# Shaping a minibinder for an AB hydrolase-1 domain protein

A tyrosine projects from one of the target's helices, beside a strand whose backbone is open to pairing. The target is an AB hydrolase-1 domain-containing protein from the Terrabacteria group, and a 68-residue minibinder lays a helix and a strand across this site. All structures and binding changes here are computed, not measured in a lab.

Target sequence: MIFGAGERWVILVHGEGQDLDAWRSLAHLLSDRELCALAFDLPGHGASDGEWTAELAVPAVMSAVDFAKSAGAQQIHLIGAKIGALAVLAVAAHDRYQPHSIVALSPTIDERVAVMSLVREARAPKLILVGSLDAAGLKSAEAVYRGAIGHCELTQFPVSSEGTDLLAGDWGPHAREKVLAHLTHEG

Starting binder: MAKLTLKEYNAARDAIADFLTEAAREITVKHGVSVSLSVRHDPDPDGDNDRFRIKVSIFKNDDDDDDR

A model of the two together, with the target as the first chain:
Amino acid sequence: MIFGAGERWVILVHGEGQDLDAWRSLAHLLSDRELCALAFDLPGHGASDGEWTAELAVPAVMSAVDFAKSAGAQQIHLIGAKIGALAVLAVAAHDRYQPHSIVALSPTIDERVAVMSLVREARAPKLILVGSLDAAGLKSAEAVYRGAIGHCELTQFPVSSEGTDLLAGDWGPHAREKVLAHLTHEG
Amino acid sequence: MAKLTLKEYNAARDAIADFLTEAAREITVKHGVSVSLSVRHDPDPDGDNDRFRIKVSIFKNDDDDDDR
Repeated sequence: MIFGAGERWVILVHGEGQDLDAWRSLAHLLSDRELCALAFDLPGHGASDGEWTAELAVPAVMSAVDFAKSAGAQQIHLIGAKIGALAVLAVAAHDRYQPHSIVALSPTIDERVAVMSLVREARAPKLILVGSLDAAGLKSAEAVYRGAIGHCELTQFPVSSEGTDLLAGDWGPHAREKVLAHLTHEG
Repeated sequence: MAKLTLKEYNAARDAIADFLTEAAREITVKHGVSVSLSVRHDPDPDGDNDRFRIKVSIFKNDDDDDDR
């Protein structure tokens, strides 16, 4: 599903057990700022066919990037939640798939998706958001920050929310502001 | 202090980030004060310097603070 238009694309990758509907609020916000948002269902999620296995996450993101390029994207940003966050980081480590920026929402560590030595090769500017009261998520976010190359920011909010839920609730406006500033390089 | 190697600098940066990350969580959990912490590094394109920034924002909890 595509929201908005233009040459600057943001690819939105949901976490396990979710679907593209997790992104509707952010996708509308992005389209209002002249960014083209692409949200899609991972294999075995939402309206997508097939059985889910975590090994399918990276190929699915690569296919979305290929589609965005074929549709006229000149600038691609990747945003992922949980396992989708690890997938976008892994995709970004490949020369053909380097994005302009990466946002990782409560990234999950899962070797079925990617080993950390590959993840650390992603050079694009990275923003990692996590809830500090999400103990497992905080630990994984620290692991992604540790050894990262290029620009990398880890921001925690005093919430237990995970993934796309970071963009909602009382701290949602702060999280959304961080995301938008990162996508436009305002820092 | 003598110049750090890049490896030594990155190790120190990451150790500080880990320590502060855990401290911010601890304060939020134990003291009823909402803490937002950002740790960030930016490589120098010329390769001589690296910028490591830390931003702390402290907020009162959302409830009425009748005790103050």

Each variant makes one replacement in the parent sequence, the best design so far, and is compared with it.

## 1. R40L

Q: What does R40L do in the binder's first strand?

A: It is predicted to strengthen binding and joins the parent sequence. Arg40 lay against target His151 and Glu153, whereas Leu40 keeps His151 but leaves Glu153. The whole binder shifts: its Thr28 gains a hydrogen bond to target Ser132 and its Val29 reaches Leu133, while its Asp14 loses a bond to the Gly147 backbone. The benefit may lie in this new seating more than in leucine itself.

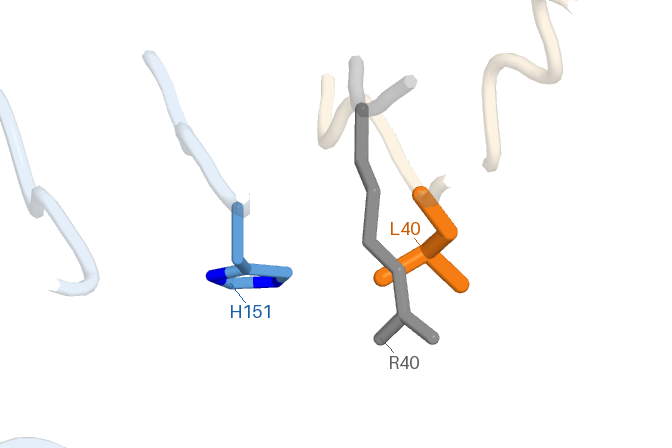
R40L near target His151, with the old binder laid onto the new pose, the old side chain gray, the new one orange and target residues blue. Each close-up shows one of several predicted models, with close polar atoms joined by dashes; only those that persist from model to model count as bonds in the text.

## 2. T28V

Q: How does T28V fare in the binder's helix?

A: Predicted binding is about the same, so Thr28 stays. Valine gives up the hydrogen bond to target Ser132 but nestles against Ser132, Gln156, Phe157 and Pro158. The wider packing may offset the lost bond.

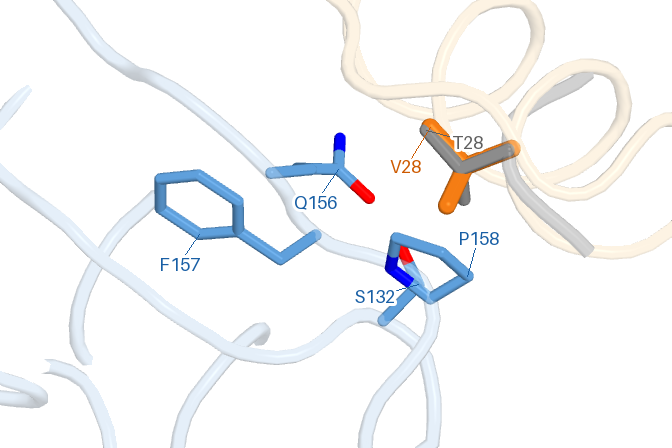
T28V with target Ser132, Gln156, Phe157 and Pro158.

## 3. N61Y

Q: What follows from N61Y, in a binder loop?

A: The variant is expected to be a weaker binder and is dropped. Asn61 hydrogen-bonds to the backbone of target Asp170 and rests on Trp171. Tyrosine touches both, plus His174, but lacks the bond, which the extra surface apparently cannot replace.

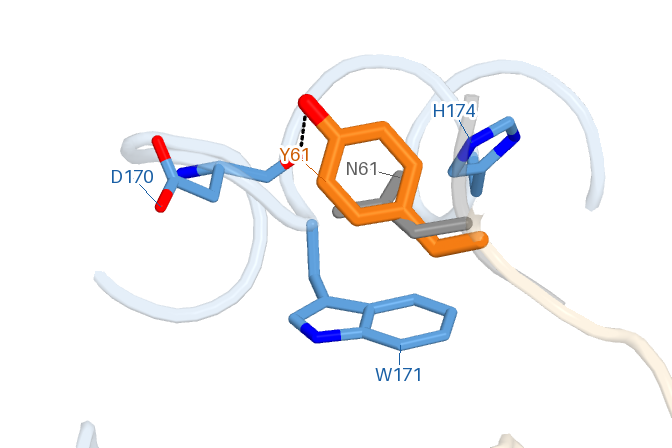
N61Y with target Asp170, Trp171 and His174.

## 4. V39H

Q: What happens with V39H, in the first strand?

A: It comes out ahead in the prediction and is carried forward. Val39 leaned on target Tyr145 and paired with the Cys152 backbone. Histidine keeps both contacts and adds hydrogen bonds to Tyr145 and the Ala148 backbone. Its ring offers a packing face and two nitrogens, which seems to suit this partly polar spot.

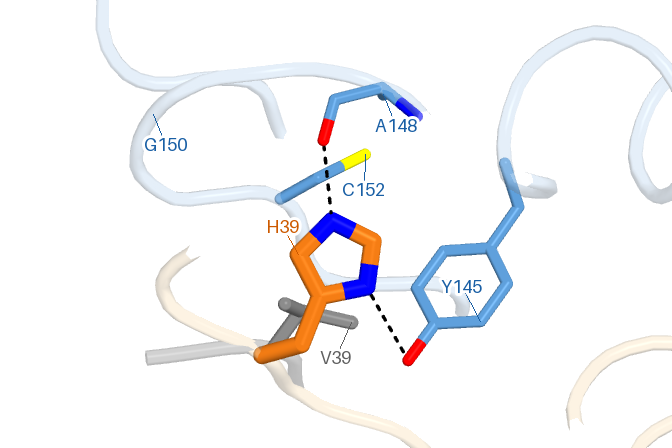
V39H with target Tyr145, Ala148, Gly150 and Cys152.

## 5. D14T

Q: Does D14T, in the helix, change predicted binding?

A: Not appreciably, and Asp14 remains. Both side chains sit against target Arg146, so a negative charge seems unnecessary here. New hydrogen bonds from binder Arg13 and Ser38 bring no net gain.

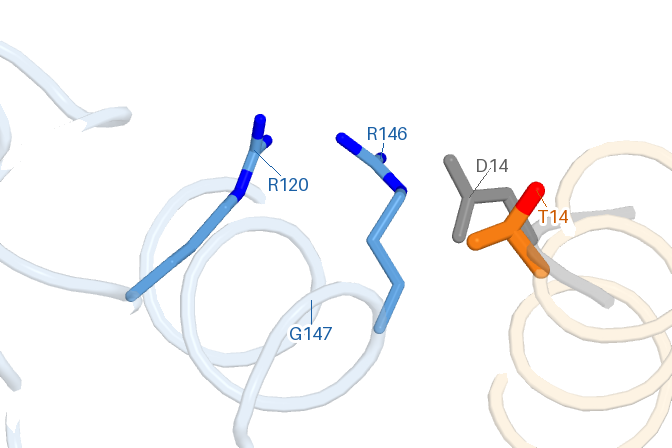
D14T with target Arg120, Arg146 and Gly147.

## 6. K60V

Q: What comes of the loop replacement K60V?

A: It finishes level in the prediction and is not kept. Lys60 only grazes target Trp171 and His174. Val60 gains a hydrogen bond to His174, but through its backbone, so the side chain probably matters little.

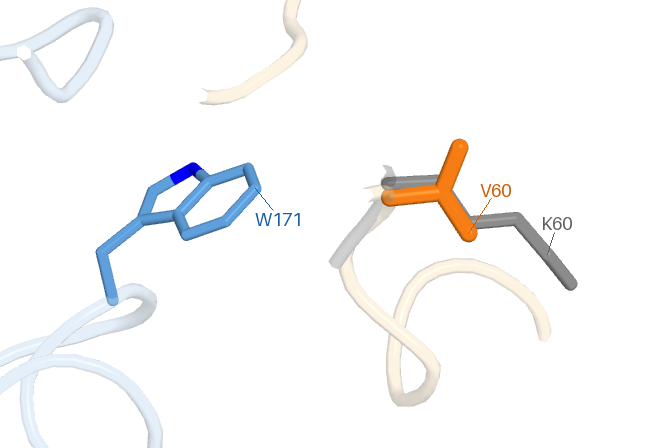
K60V with target Trp171.

## 7. A17Y

Q: How does the helix respond to A17Y?

A: Predicted binding is weaker, so Ala17 stays. Alanine's methyl group rests on target Tyr145, and the new ring touches both Tyr145 and Arg146. However, binder His39 loses its hydrogen bond to Tyr145, and Thr21 loses contact with target Leu154. The bulk likely crowds its neighbors out of place.

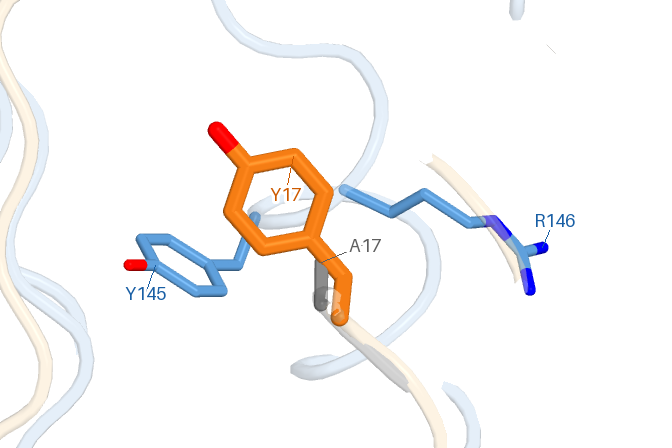
A17Y with target Tyr145 and Arg146.

## 8. D67G

Q: What about D67G, near the binder's C-terminus?

A: Predicted binding hardly moves, and the parent sequence stands. Neither aspartate nor glycine makes lasting contact with the target.

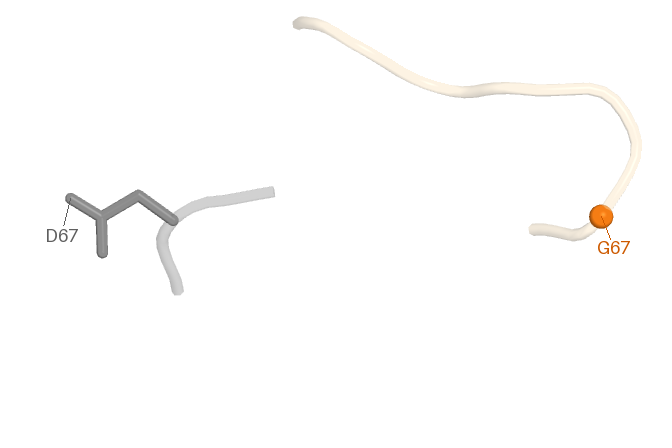
D67G, with the old binder laid onto the new pose and no target residue close enough to draw.

## 9. T21K

Q: What is the effect of T21K in the helix?

A: It is predicted to weaken binding greatly and is discarded. Thr21 fits against target Glu142 and Leu154, with a backbone hydrogen bond to Gln156. Lysine retains only Glu142, while binder Ala17 leaves Tyr145 and Asp18 stops packing against Glu142 and Arg146. Despite the opposite charge nearby, a long, charged chain seems to unseat the helix.

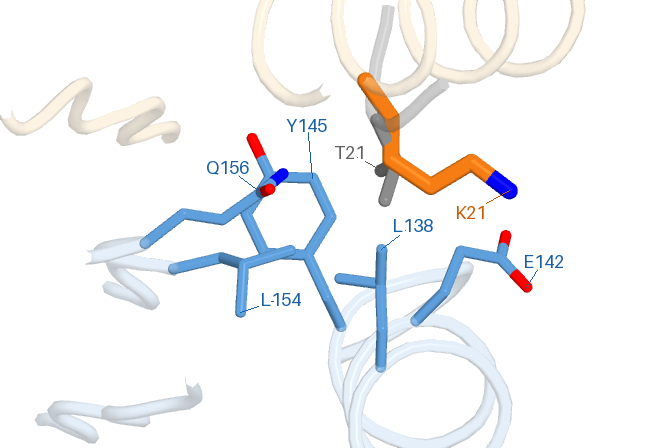
T21K with target Leu138, Glu142, Tyr145, Leu154 and Gln156.

## 10. R25Q

Q: Where does R25Q, a helical turn further on, leave the design?

A: It is expected to bind about as well, and Arg25 is retained. Glutamine lies on target Ser132 and Leu138 as arginine does, adding a hydrogen bond to the Ser132 backbone. The shared packing may matter more than the charge.

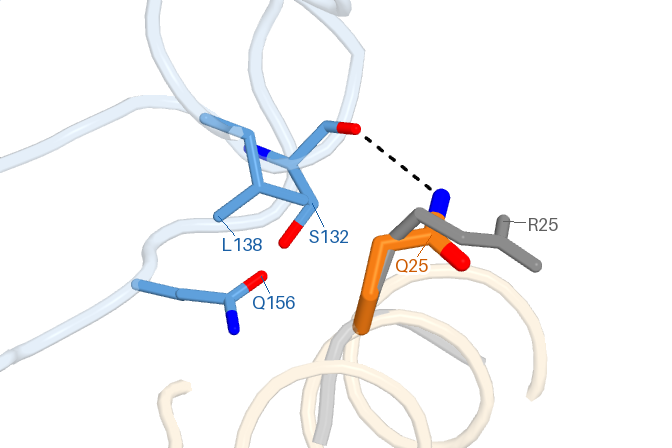
R25Q with target Ser132, Leu138 and Gln156.

## 11. D62N

Q: How does the loop replacement D62N compare?

A: The prediction is essentially unchanged, so Asp62 stays. Neither residue holds a steady contact with the target, which probably makes the charge unimportant.

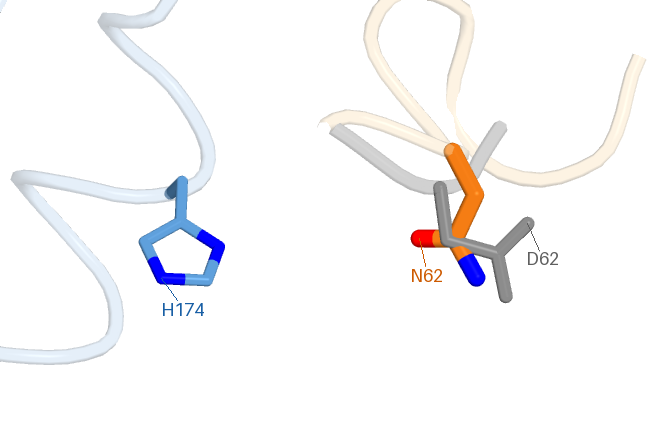
D62N with target His174.

## 12. L40K

Q: What does L40K do in the first strand?

A: Predicted binding is similar, and Leu40 remains. Leucine lies against target Gly150 and His151, which lysine merely brushes. That packing thus seems dispensable, and positive charge alone is unlikely to explain arginine's poorer showing here.

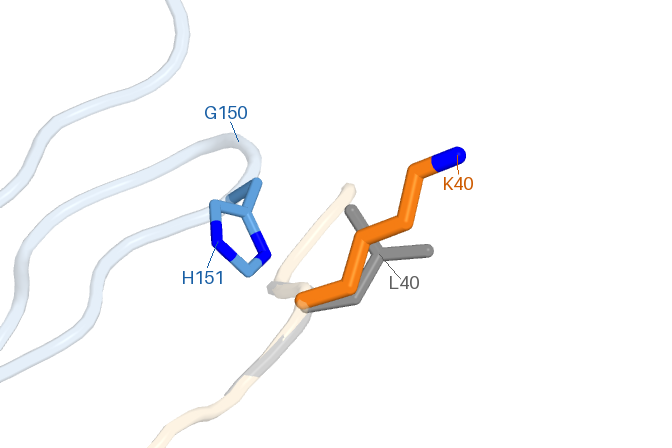
L40K with target Gly150 and His151.

## 13. H39M

Q: And H39M, one position earlier?

A: It comes out behind in the prediction, so His39 stays. Methionine touches target Tyr145 and Ala148 and preserves backbone pairing with Cys152, but both side-chain hydrogen bonds vanish. Valine lacks them too, suggesting that they give histidine its advantage.

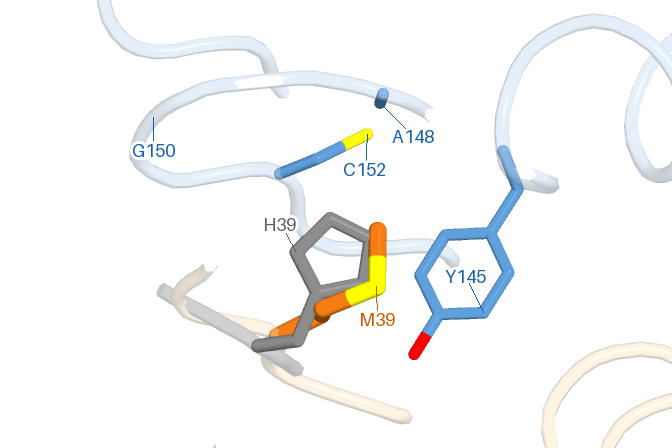
H39M with target Tyr145, Ala148, Gly150 and Cys152.

## 14. F59N

Q: What results from F59N, in the binder's second strand?

A: Predicted binding holds steady, and the replacement is not adopted. Phe59 only skims target Trp171 and Lys178, and asparagine skims Trp171 alone. The aromatic ring appears to contribute little in this pose.

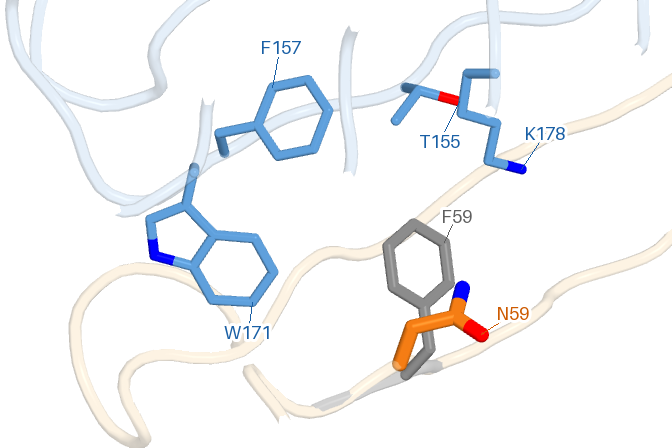
F59N with target Thr155, Phe157, Trp171 and Lys178.

## 15. T21D

Q: How does T21D fare in the helix?

A: The variant is expected to be a much weaker binder and is set aside. Aspartate forms a salt bridge with target Arg146, but sits near the like-charged Glu142 and loses threonine's contacts with Leu154 and Gln156. Binder Ala17 again leaves Tyr145. Since lysine also fares badly, this position probably needs a compact, uncharged residue.

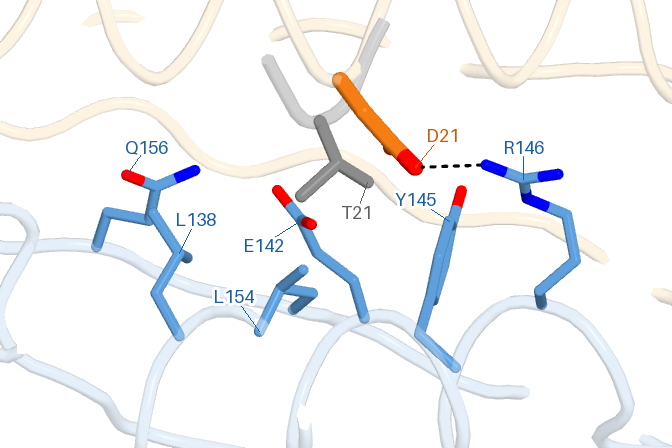
T21D with target Leu138, Glu142, Tyr145, Arg146, Leu154 and Gln156.

## The resulting design

The best design carries R40L and V39H. Its predicted binding is far stronger than the starting binder's, and its interface is modelled with confidence.

Final binder: MAKLTLKEYNAARDAIADFLTEAAREITVKHGVSVSLSHLHDPDPDGDNDRFRIKVSIFKNDDDDDDR

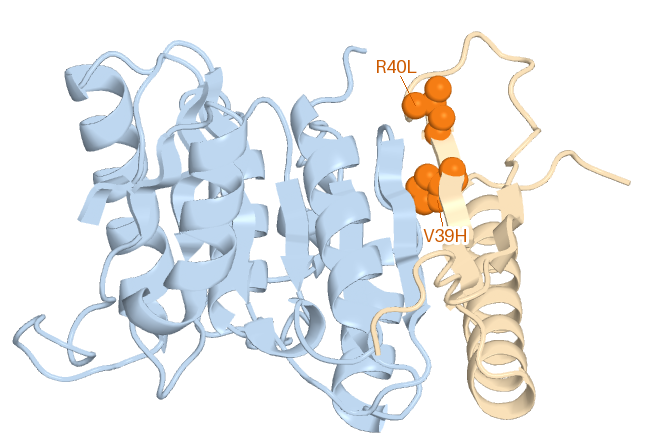
The final complex, with the target pale blue, the binder pale orange and side chains that differ from the start as orange spheres.

## What this target wants

The predictions favor a binder strand that pairs its backbone, at positions 35, 37, 39 and 41, with target Gln156, Leu154, Cys152 and Gly150. Histidine is preferred at binder position 39, where it hydrogen-bonds to target Tyr145 and Ala148. At position 40, leucine or lysine serves, while arginine does less well.

On the binder's helix, they favor small Ala17 against target Tyr145 and compact, neutral Thr21 against Glu142 and Leu154. In the loop, Asn61 supplies a hydrogen bond to the target's Asp170 backbone. Binder positions 14, 25, 28, 59, 60, 62 and 67 tolerate the replacements tried.

Above all, the predictions argue against either charge at position 21. They also disfavor a bulky ring at 17, and giving up hydrogen bonds for packing at 39 or 61.